Student: Which surface of the target does the binder cover?

Tutor: The target is the lactose/cellobiose-specific IIA subunit of a Thomasclavelia PTS system. The binder, an 85-residue minibinder, lays two helices along a helical face that mixes greasy side chains with a few polar ones. All structures and binding outcomes here are predicted, not measured.

Student: The target reads: MIKAGVDNMINNTEQETISIIQLTQQSSLAYQKVLAYVKDQNFVKANEYLIKGNETLLEASKIHAGCLTVSSDLDLLLVHAEDMLISVQLYKSLIKEFIDIYKKI

The starting binder, our first baseline, reads: SMIAQLKRMIRQILGAIAHNKRRIAQIKRKLREVKARGDSGDNKAEAKQLRQMIKGYEGFVRIFQSLLKLARKLLRQQQAIARAS

Folding the sequences together gives this model.
Amino acid sequence: MIKAGVDNMINNTEQETISIIQLTQQSSLAYQKVLAYVKDQNFVKANEYLIKGNETLLEASKIHAGCLTVSSDLDLLLVHAEDMLISVQLYKSLIKEFIDIYKKI
Amino acid sequence: SMIAQLKRMIRQILGAIAHNKRRIAQIKRKLREVKARGDSGDNKAEAKQLRQMIKGYEGFVRIFQSLLKLARKLLRQQQAIARAS
């Protein structure tokens, strides 16, 4: 029972970590569409995908915060998930900058 | 100014590319170590996971390289407009 409980906790954290990675991929795909629509001056569609990307990124961030409260030990998969989250957060920031630029040119 | 904005974005993008590339190198070293341990089921599963991680970092390197190219193009255009005015 005790060993099974520890295994379930570790497995749950791994599942959450995989979810973070998957959500950052989904968010990244949405931001890719934002940029495509911005280049076409279709700011309505760009905004729709920006919202979708932001919602999936927020979900990933909430799961990540929960992972930190469950375990104090970091492993390679969690470091990778954190790296993906950081990369997509920068992608979001850059997309917002590109939206601003394309609206002015 | 838009020129200053683009220069800041380029610096951020270059930093992100460098970071993701360092992670790729780190994970490739670990992958070599895991493969050197033999073809056990656990080793094969770990190698598969490491390859998936590398693909994730490579994906963002490609994204940021594309954004870098776009930001540099826009910067050149804005600098040319500024010189012509």
């Amino acid at each position: 029972m005790i060993k099974a409980g520890v295994d379930n906790m570790i497995n749950n954290t791994e599942q959450e970590t995989i979810s973070i990675i998957q959500l950052t991929q989904q968010s990244s795909l949405a931001y890719q569409k934002v940029l495509a629509y911005v280049k076409d001056q279709n700011f309505v569609k760009a905004n729709e995908y920006l919202i979708k990307g932001n919602e999936t990124l927020l979900e990933a961030s909430k799961i990540h915060a929960g992972c930190l409260t469950v375990s104090s030990d970091l492993d390679l998969l969690l470091v990778h998930a954190e790296d993906m989250l950081i990369s997509v957060q920068l992608y979001k920031s850059l997309i917002k900058e590109f939206i601003d630029i394309y609206k002015k040119i | 100014s838009m020129i200053a904005q683009l220069k800041r974005m380029i610096r951020q993008i270059l930093g992100a590319i460098a970071h993701n590339k360092r992670r790729i190198a780190q994970i490739k070293r670990k992958l070599r170590e895991v493969k050197a341990r033999g073809d056990s089921g656990d080793n094969k599963a770990e190698a598969k996971q490491l390859r998936q991680m590398i693909k994730g970092y490579e994906g963002f390197v490609r994204i940021f390289q594309s954004l870098l190219k776009l930001a540099r193009k826009l910067l050149r255009q804005q600098q040319a407009i500024a010189r012509a005015s």

What is the expected binding outcome of the binder swaps p.Arg8His + p.Phe60Ile + p.Gln78Phe?

Tutor: Probably unchanged binding, so the baseline stays. In helix 2, the smaller Ile60 keeps the target's Met84 and Ser87 but loses Ser28 and Val88. Phe78 settles against the target's Ile101 and Ile105, perhaps compensating. Position 8 has no steady contact either way.

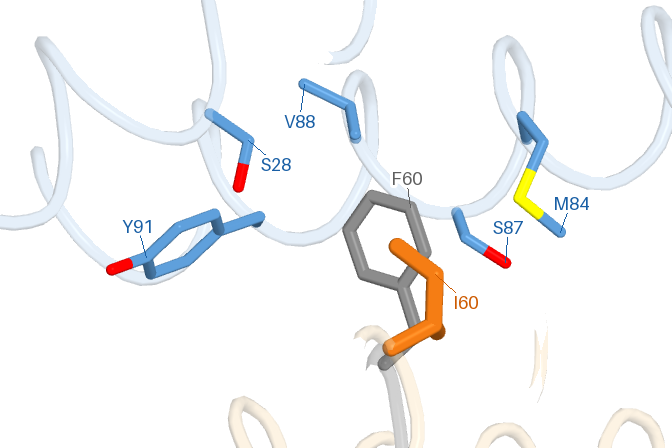
The p.Phe60Ile swap by target Ser28, Met84, Ser87 and Val88, with the old side chain gray, the new one orange and target residues blue. These views use one predicted model apiece and draw its polar contacts as dashes; some don't hold up in repeat predictions, and the text doesn't count them.

Student: Would you call p.Met9Phe + p.Lys30Arg + p.Phe64Tyr a stronger or weaker binder?

Tutor: Neither; it is predicted to be comparable. In helix 1, Phe9 covers the same target residues as methionine: Leu94, Glu97, Phe98 and Ile101. Arg30 lets go of the target's Leu76, while Tyr64 trades the target's Leu94 for a hydrogen bond to the Ser87 backbone.

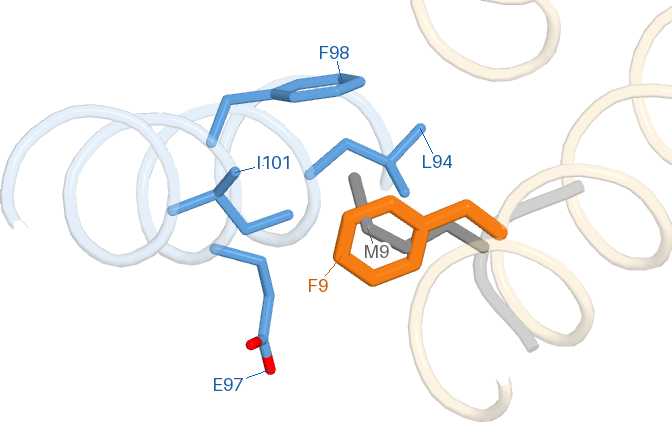
The p.Met9Phe swap by target Leu94, Glu97, Phe98 and Ile101.

Student: Does binding survive p.Met9Leu + p.Ala16Met intact?

Tutor: Yes, intact in the prediction. The shorter Leu9 no longer reaches the target's Phe98 and Ile101. Where alanine only grazes the target's Leu90, Met16 lies against it and Ile86, so greasy contact may simply move along the helix.

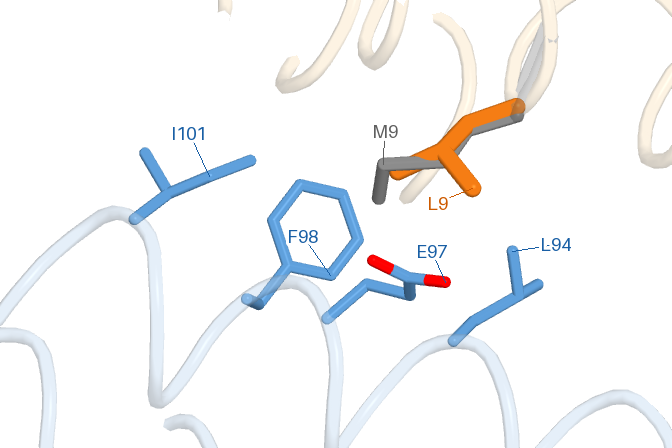
The p.Met9Leu swap by target Leu94, Glu97, Phe98 and Ile101.

Student: Should p.His19Tyr + p.Arg23Lys + p.Met53Tyr be considered a downgrade from the baseline?

Tutor: No, it is computed as a lateral move. Tyr19 preserves the hydrogen bond to the target's Asp83, and Lys23, still positive, preserves the salt bridge to it. Tyr53 meets the target's Leu76, Leu77 and His80, just as methionine does.

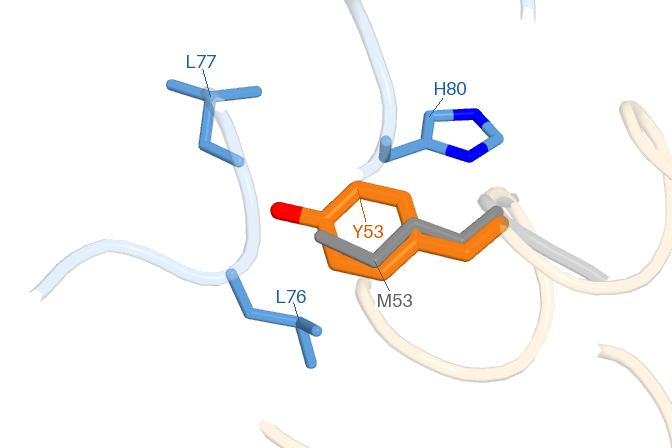
The p.Met53Tyr swap by target Leu76, Leu77 and His80.

Student: How does p.Tyr57Lys + p.Phe60Ala alter the way the binder recognises the target?

Tutor: Predicted recognition is unchanged overall. Lys57 keeps tyrosine's hydrogen bond to the target's His80, loses Met84, and bonds to Asp83 through a salt bridge instead. Ala60 loses all steady contact, which the new charge pair may offset.

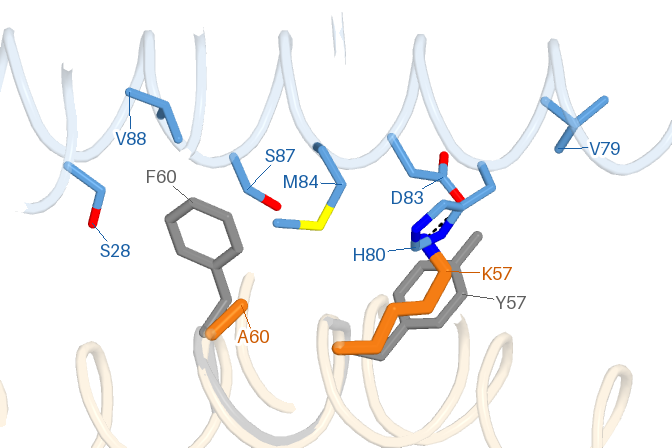
The p.Tyr57Lys and p.Phe60Ala swaps by target His80, Asp83, Met84 and Ser87.

Student: Does p.Gln5Asn + p.Met9Arg + p.Leu67Val weaken or strengthen binding?

Tutor: Neither; modelled binding is steady. The shorter Asn5 loses its hydrogen bond to the target's Glu97 and its contact with Ile101. Arg9 leaves the target's Phe98 and Ile101, but forms a salt bridge with Glu97 and a hydrogen bond with Ser93. Val67 drops the target's Leu94.

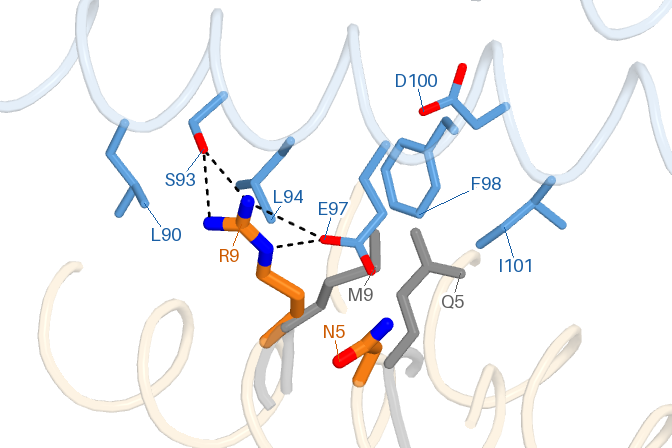
The p.Met9Arg and p.Gln5Asn swaps by target Ser93, Leu94, Glu97 and Ile101.

Student: What binding outcome do you expect from p.Met2Ile + p.Gln12Leu + p.Leu67Val?

Tutor: Probably no change, so the starting design remains the baseline. Ile2 holds the target's Ile101 and Lys104 but loses Ile105, and Leu12 rests on the target's Leu90 as glutamine does. Val67 retains only the target's Phe98, giving up Tyr91 and Leu94.

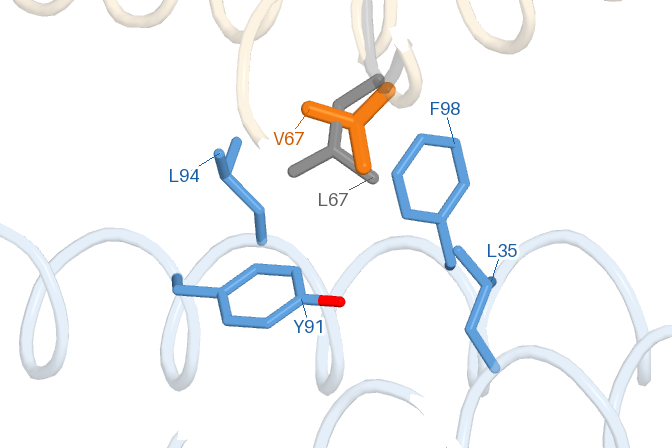
The p.Leu67Val swap by target Tyr91, Leu94 and Phe98.

Student: Would p.Gly56Gln + p.Tyr57Ala make a stronger or weaker binder?

Tutor: Stronger, by prediction, and this candidate becomes the baseline. Gly56 has no side chain to offer, whereas Gln56 hydrogen bonds to the target's His80 and lies against Met84. Ala57 surrenders tyrosine's contacts with both and its hydrogen bond to Asp83. Elsewhere, binder Arg23 reaches the target's Val79, and binder Gln49 its Leu77. Removing the ring may let the helices seat better while glutamine takes over its role, but neither swap is tested alone.

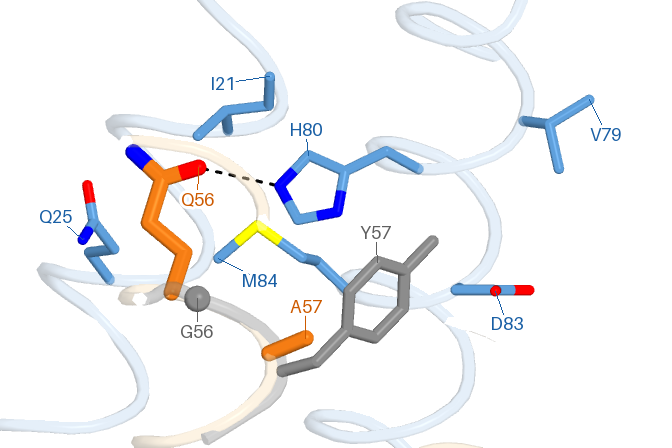
The p.Tyr57Ala and p.Gly56Gln swaps by target His80, Asp83 and Met84.

Student: Does binding come through p.Gln56Ser + p.Phe60Ala intact?

Tutor: No, it is predicted to weaken, so neither swap is kept. Ser56 still bonds to the target's His80 but loses Met84. Ala60 touches only the target's Met84, abandoning Ser28, Ser87 and Val88. Alanine is tolerated here alongside the binder's Lys57, so the trouble may be having small side chains at 56, 57 and 60 together.

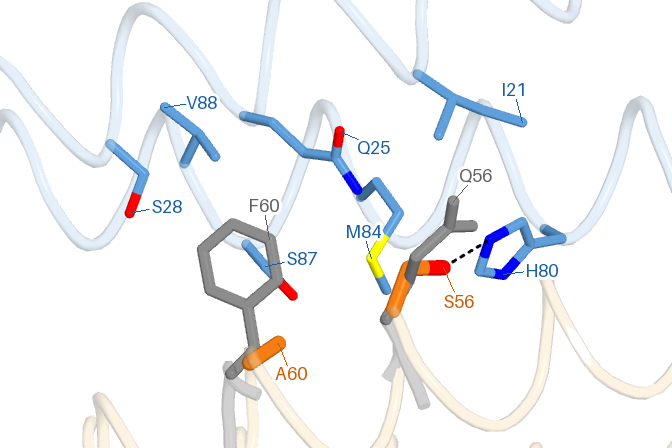
The p.Phe60Ala and p.Gln56Ser swaps by target Ser28, His80, Met84, Ser87 and Val88.

Student: Is p.Ile13Arg + p.Ile27Val a downgrade from the baseline?

Tutor: No, essentially a sideways step in the prediction. Arg13 still leans on the target's Leu94, plausibly through the greasy stem of its side chain. The shorter Val27 only brushes the target's Leu76, at no apparent cost.

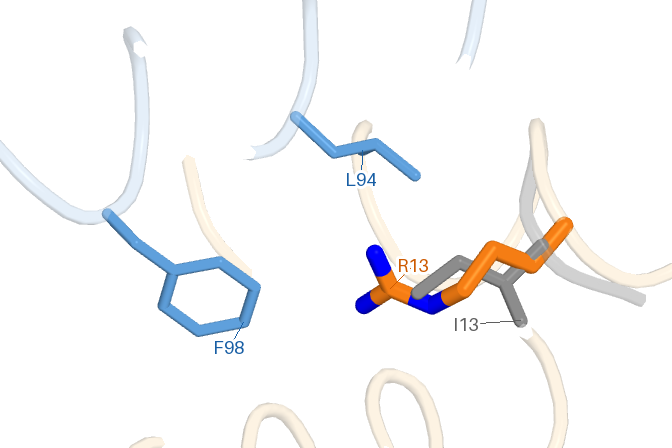
The p.Ile13Arg swap by target Leu94 and Phe98.

Student: How does p.Met53Val + p.Gln56Ser + p.Phe64Met affect recognition?

Tutor: Modelled recognition is about the same. Val53 keeps the target's His80 but loses Leu76 and Leu77. Ser56 loses the target's Met84 but bonds to Gln25 as well as His80. Met64 exchanges the target's Ser87, Leu90 and Leu94 for Tyr91. The binder's Phe60 ring remains this time, which may help explain why serine is tolerated.

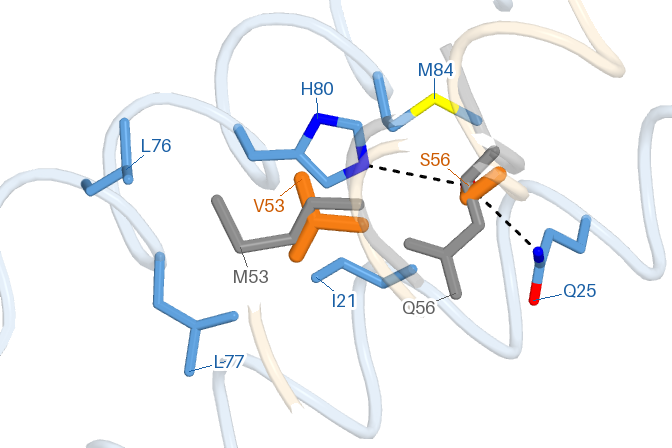
The p.Gln56Ser and p.Met53Val swaps by target Gln25, Leu76, Leu77, His80 and Met84.

Student: Does p.Ile27Tyr + p.Leu50Phe + p.Leu67Tyr weaken or strengthen binding?

Tutor: It weakens predicted binding, and the baseline stands. Tyr27 moves from the target's Leu76 to a hydrogen bond with His80, while Phe50 takes up Leu76. Tyr67 adds the target's Leu35 and Ile95 to leucine's partners. These mostly added contacts don't explain the decline. Three new rings may crowd the interface, but none can be singled out.

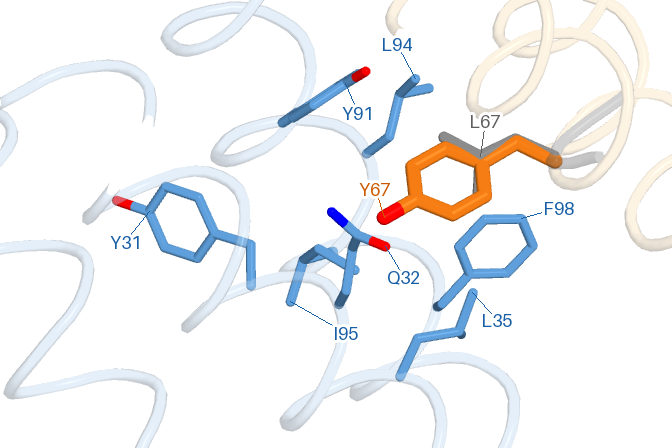
The p.Leu67Tyr swap by target Leu35, Tyr91, Leu94, Ile95 and Phe98.

Student: What is the likely outcome of p.Arg8Asn + p.Leu67Val?

Tutor: Binding is expected to stay as it is. Arg8 only skims the target's Glu97, so asparagine has little to lose. Val67 again keeps just the target's Phe98, suggesting that leucine's longer reach is dispensable.

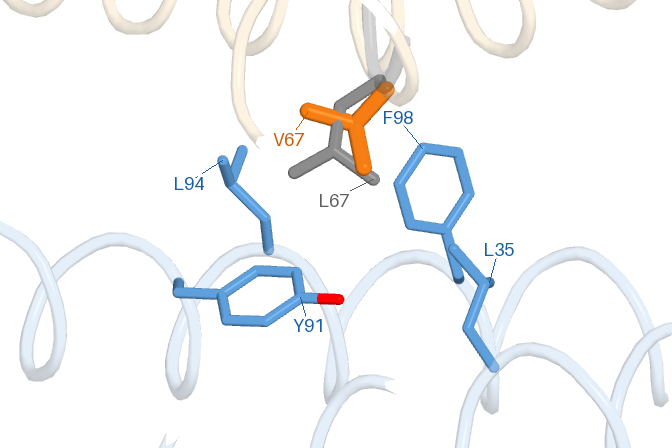
The p.Leu67Val swap by target Leu35, Tyr91, Leu94 and Phe98.

Student: Would you call p.Ala16Glu + p.Lys30Glu + p.Phe60Trp stronger or weaker?

Tutor: Stronger in the prediction, and all three swaps enter the baseline. Glu16 reaches where alanine cannot, hydrogen bonding to the target's Ser87 and resting against Leu90. Trp60 keeps the target's Ser28, Ser87 and Val88 and trades Met84 for Tyr91, which binder Phe64 now meets too. Glu30 touches the target's Leu76, as lysine does. The new bond and broader ring are plausible contributors, though the credit cannot be divided.

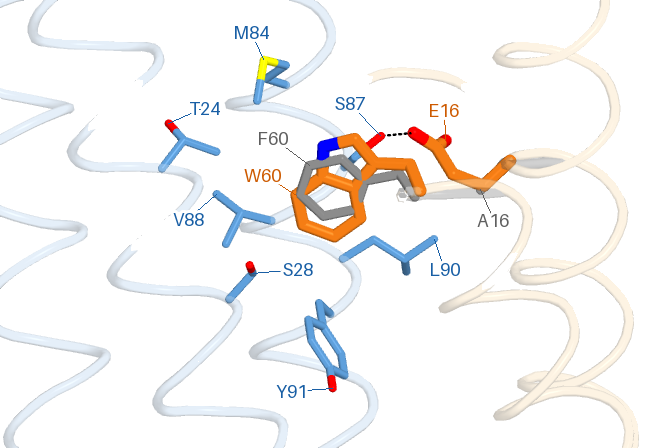
The p.Phe60Trp and p.Ala16Glu swaps by target Ser28, Ser87, Val88, Leu90 and Tyr91.

Student: Does binding survive p.Met2Val + p.Met53Ile?

Tutor: Yes, it is predicted to hold, without improving. Val2 loses the target's Ile105, and Ile53 its Leu77, while the binder's Arg23 loses its salt bridge to the target's Asp83. Both shorter side chains keep their other partners, which may be enough.

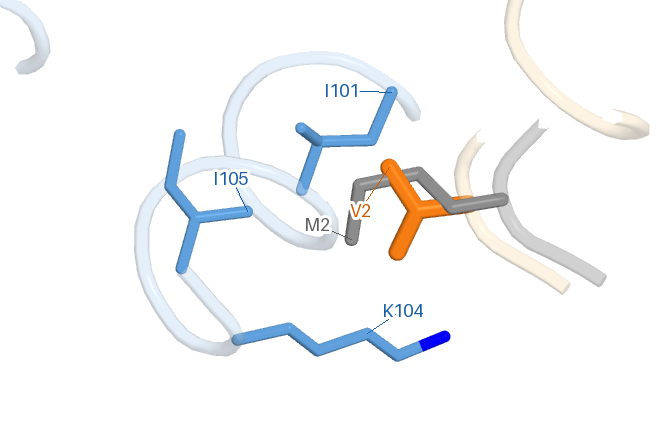
The p.Met2Val swap by target Ile101, Lys104 and Ile105.

Student: Should p.Gln5Arg + p.Gln12Val + p.Asn20Ser count as a downgrade?

Tutor: No, the computed result is level with the baseline. Arg5 replaces hydrogen bonds to the target's Glu97 and Asp100 with salt bridges, but sits near its positive Lys104, which may blunt the benefit. Val12 keeps the target's Leu90, and Ser20 loses the hydrogen bond to its Ser87.

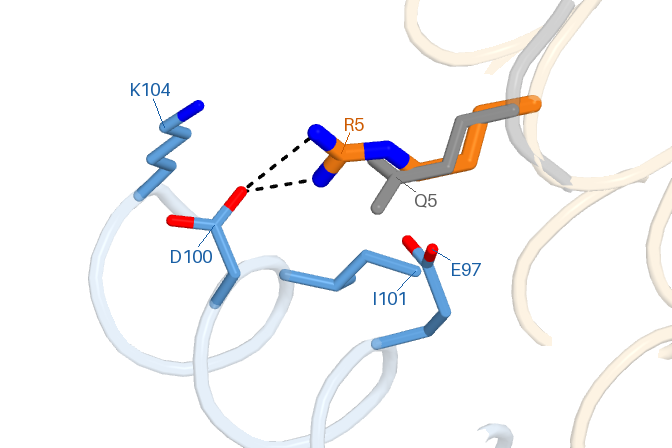
The p.Gln5Arg swap by target Glu97, Asp100, Ile101 and Lys104.

Student: Which design comes out best overall?

Tutor: The one carrying p.Ala16Glu + p.Lys30Glu + p.Gly56Gln + p.Tyr57Ala + p.Phe60Trp. It is predicted to bind far better than the start, with a confidently modelled interface.

Its sequence is: SMIAQLKRMIRQILGEIAHNKRRIAQIKRELREVKARGDSGDNKAEAKQLRQMIKQAEGWVRIFQSLLKLARKLLRQQQAIARAS

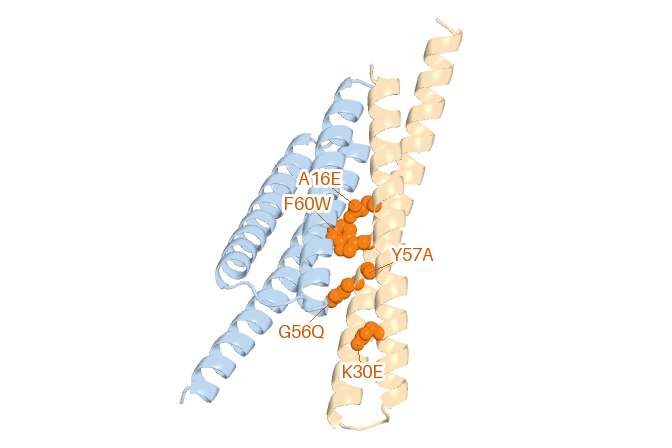
The whole final complex, with the target pale blue, the binder pale orange and the side chains that differ from the start as orange spheres.

Student: So what does this target want from a binder?

Tutor: The predictions favor greasy side chains at binder positions 9, 64, 67, 70 and 74, covering the target's stretch from Leu90 to Tyr102, with some latitude in size and even room for arginine at 9. They favor a broad ring at binder position 60, over the target's Ser87, Val88 and Tyr91, and glutamine at 56 beside alanine at 57, facing the target's His80 and Met84.

Polar target residues are matched by polar binder partners: Ser87 by Glu16 and Asn20, Asp83 by His19 and Arg23, and Glu97 and Asp100 by Gln5, though several of these bonds can be lost without an evident penalty. The predictions argue against making binder positions 56, 57 and 60 all small, and against placing aromatic rings at 27, 50 and 67 together.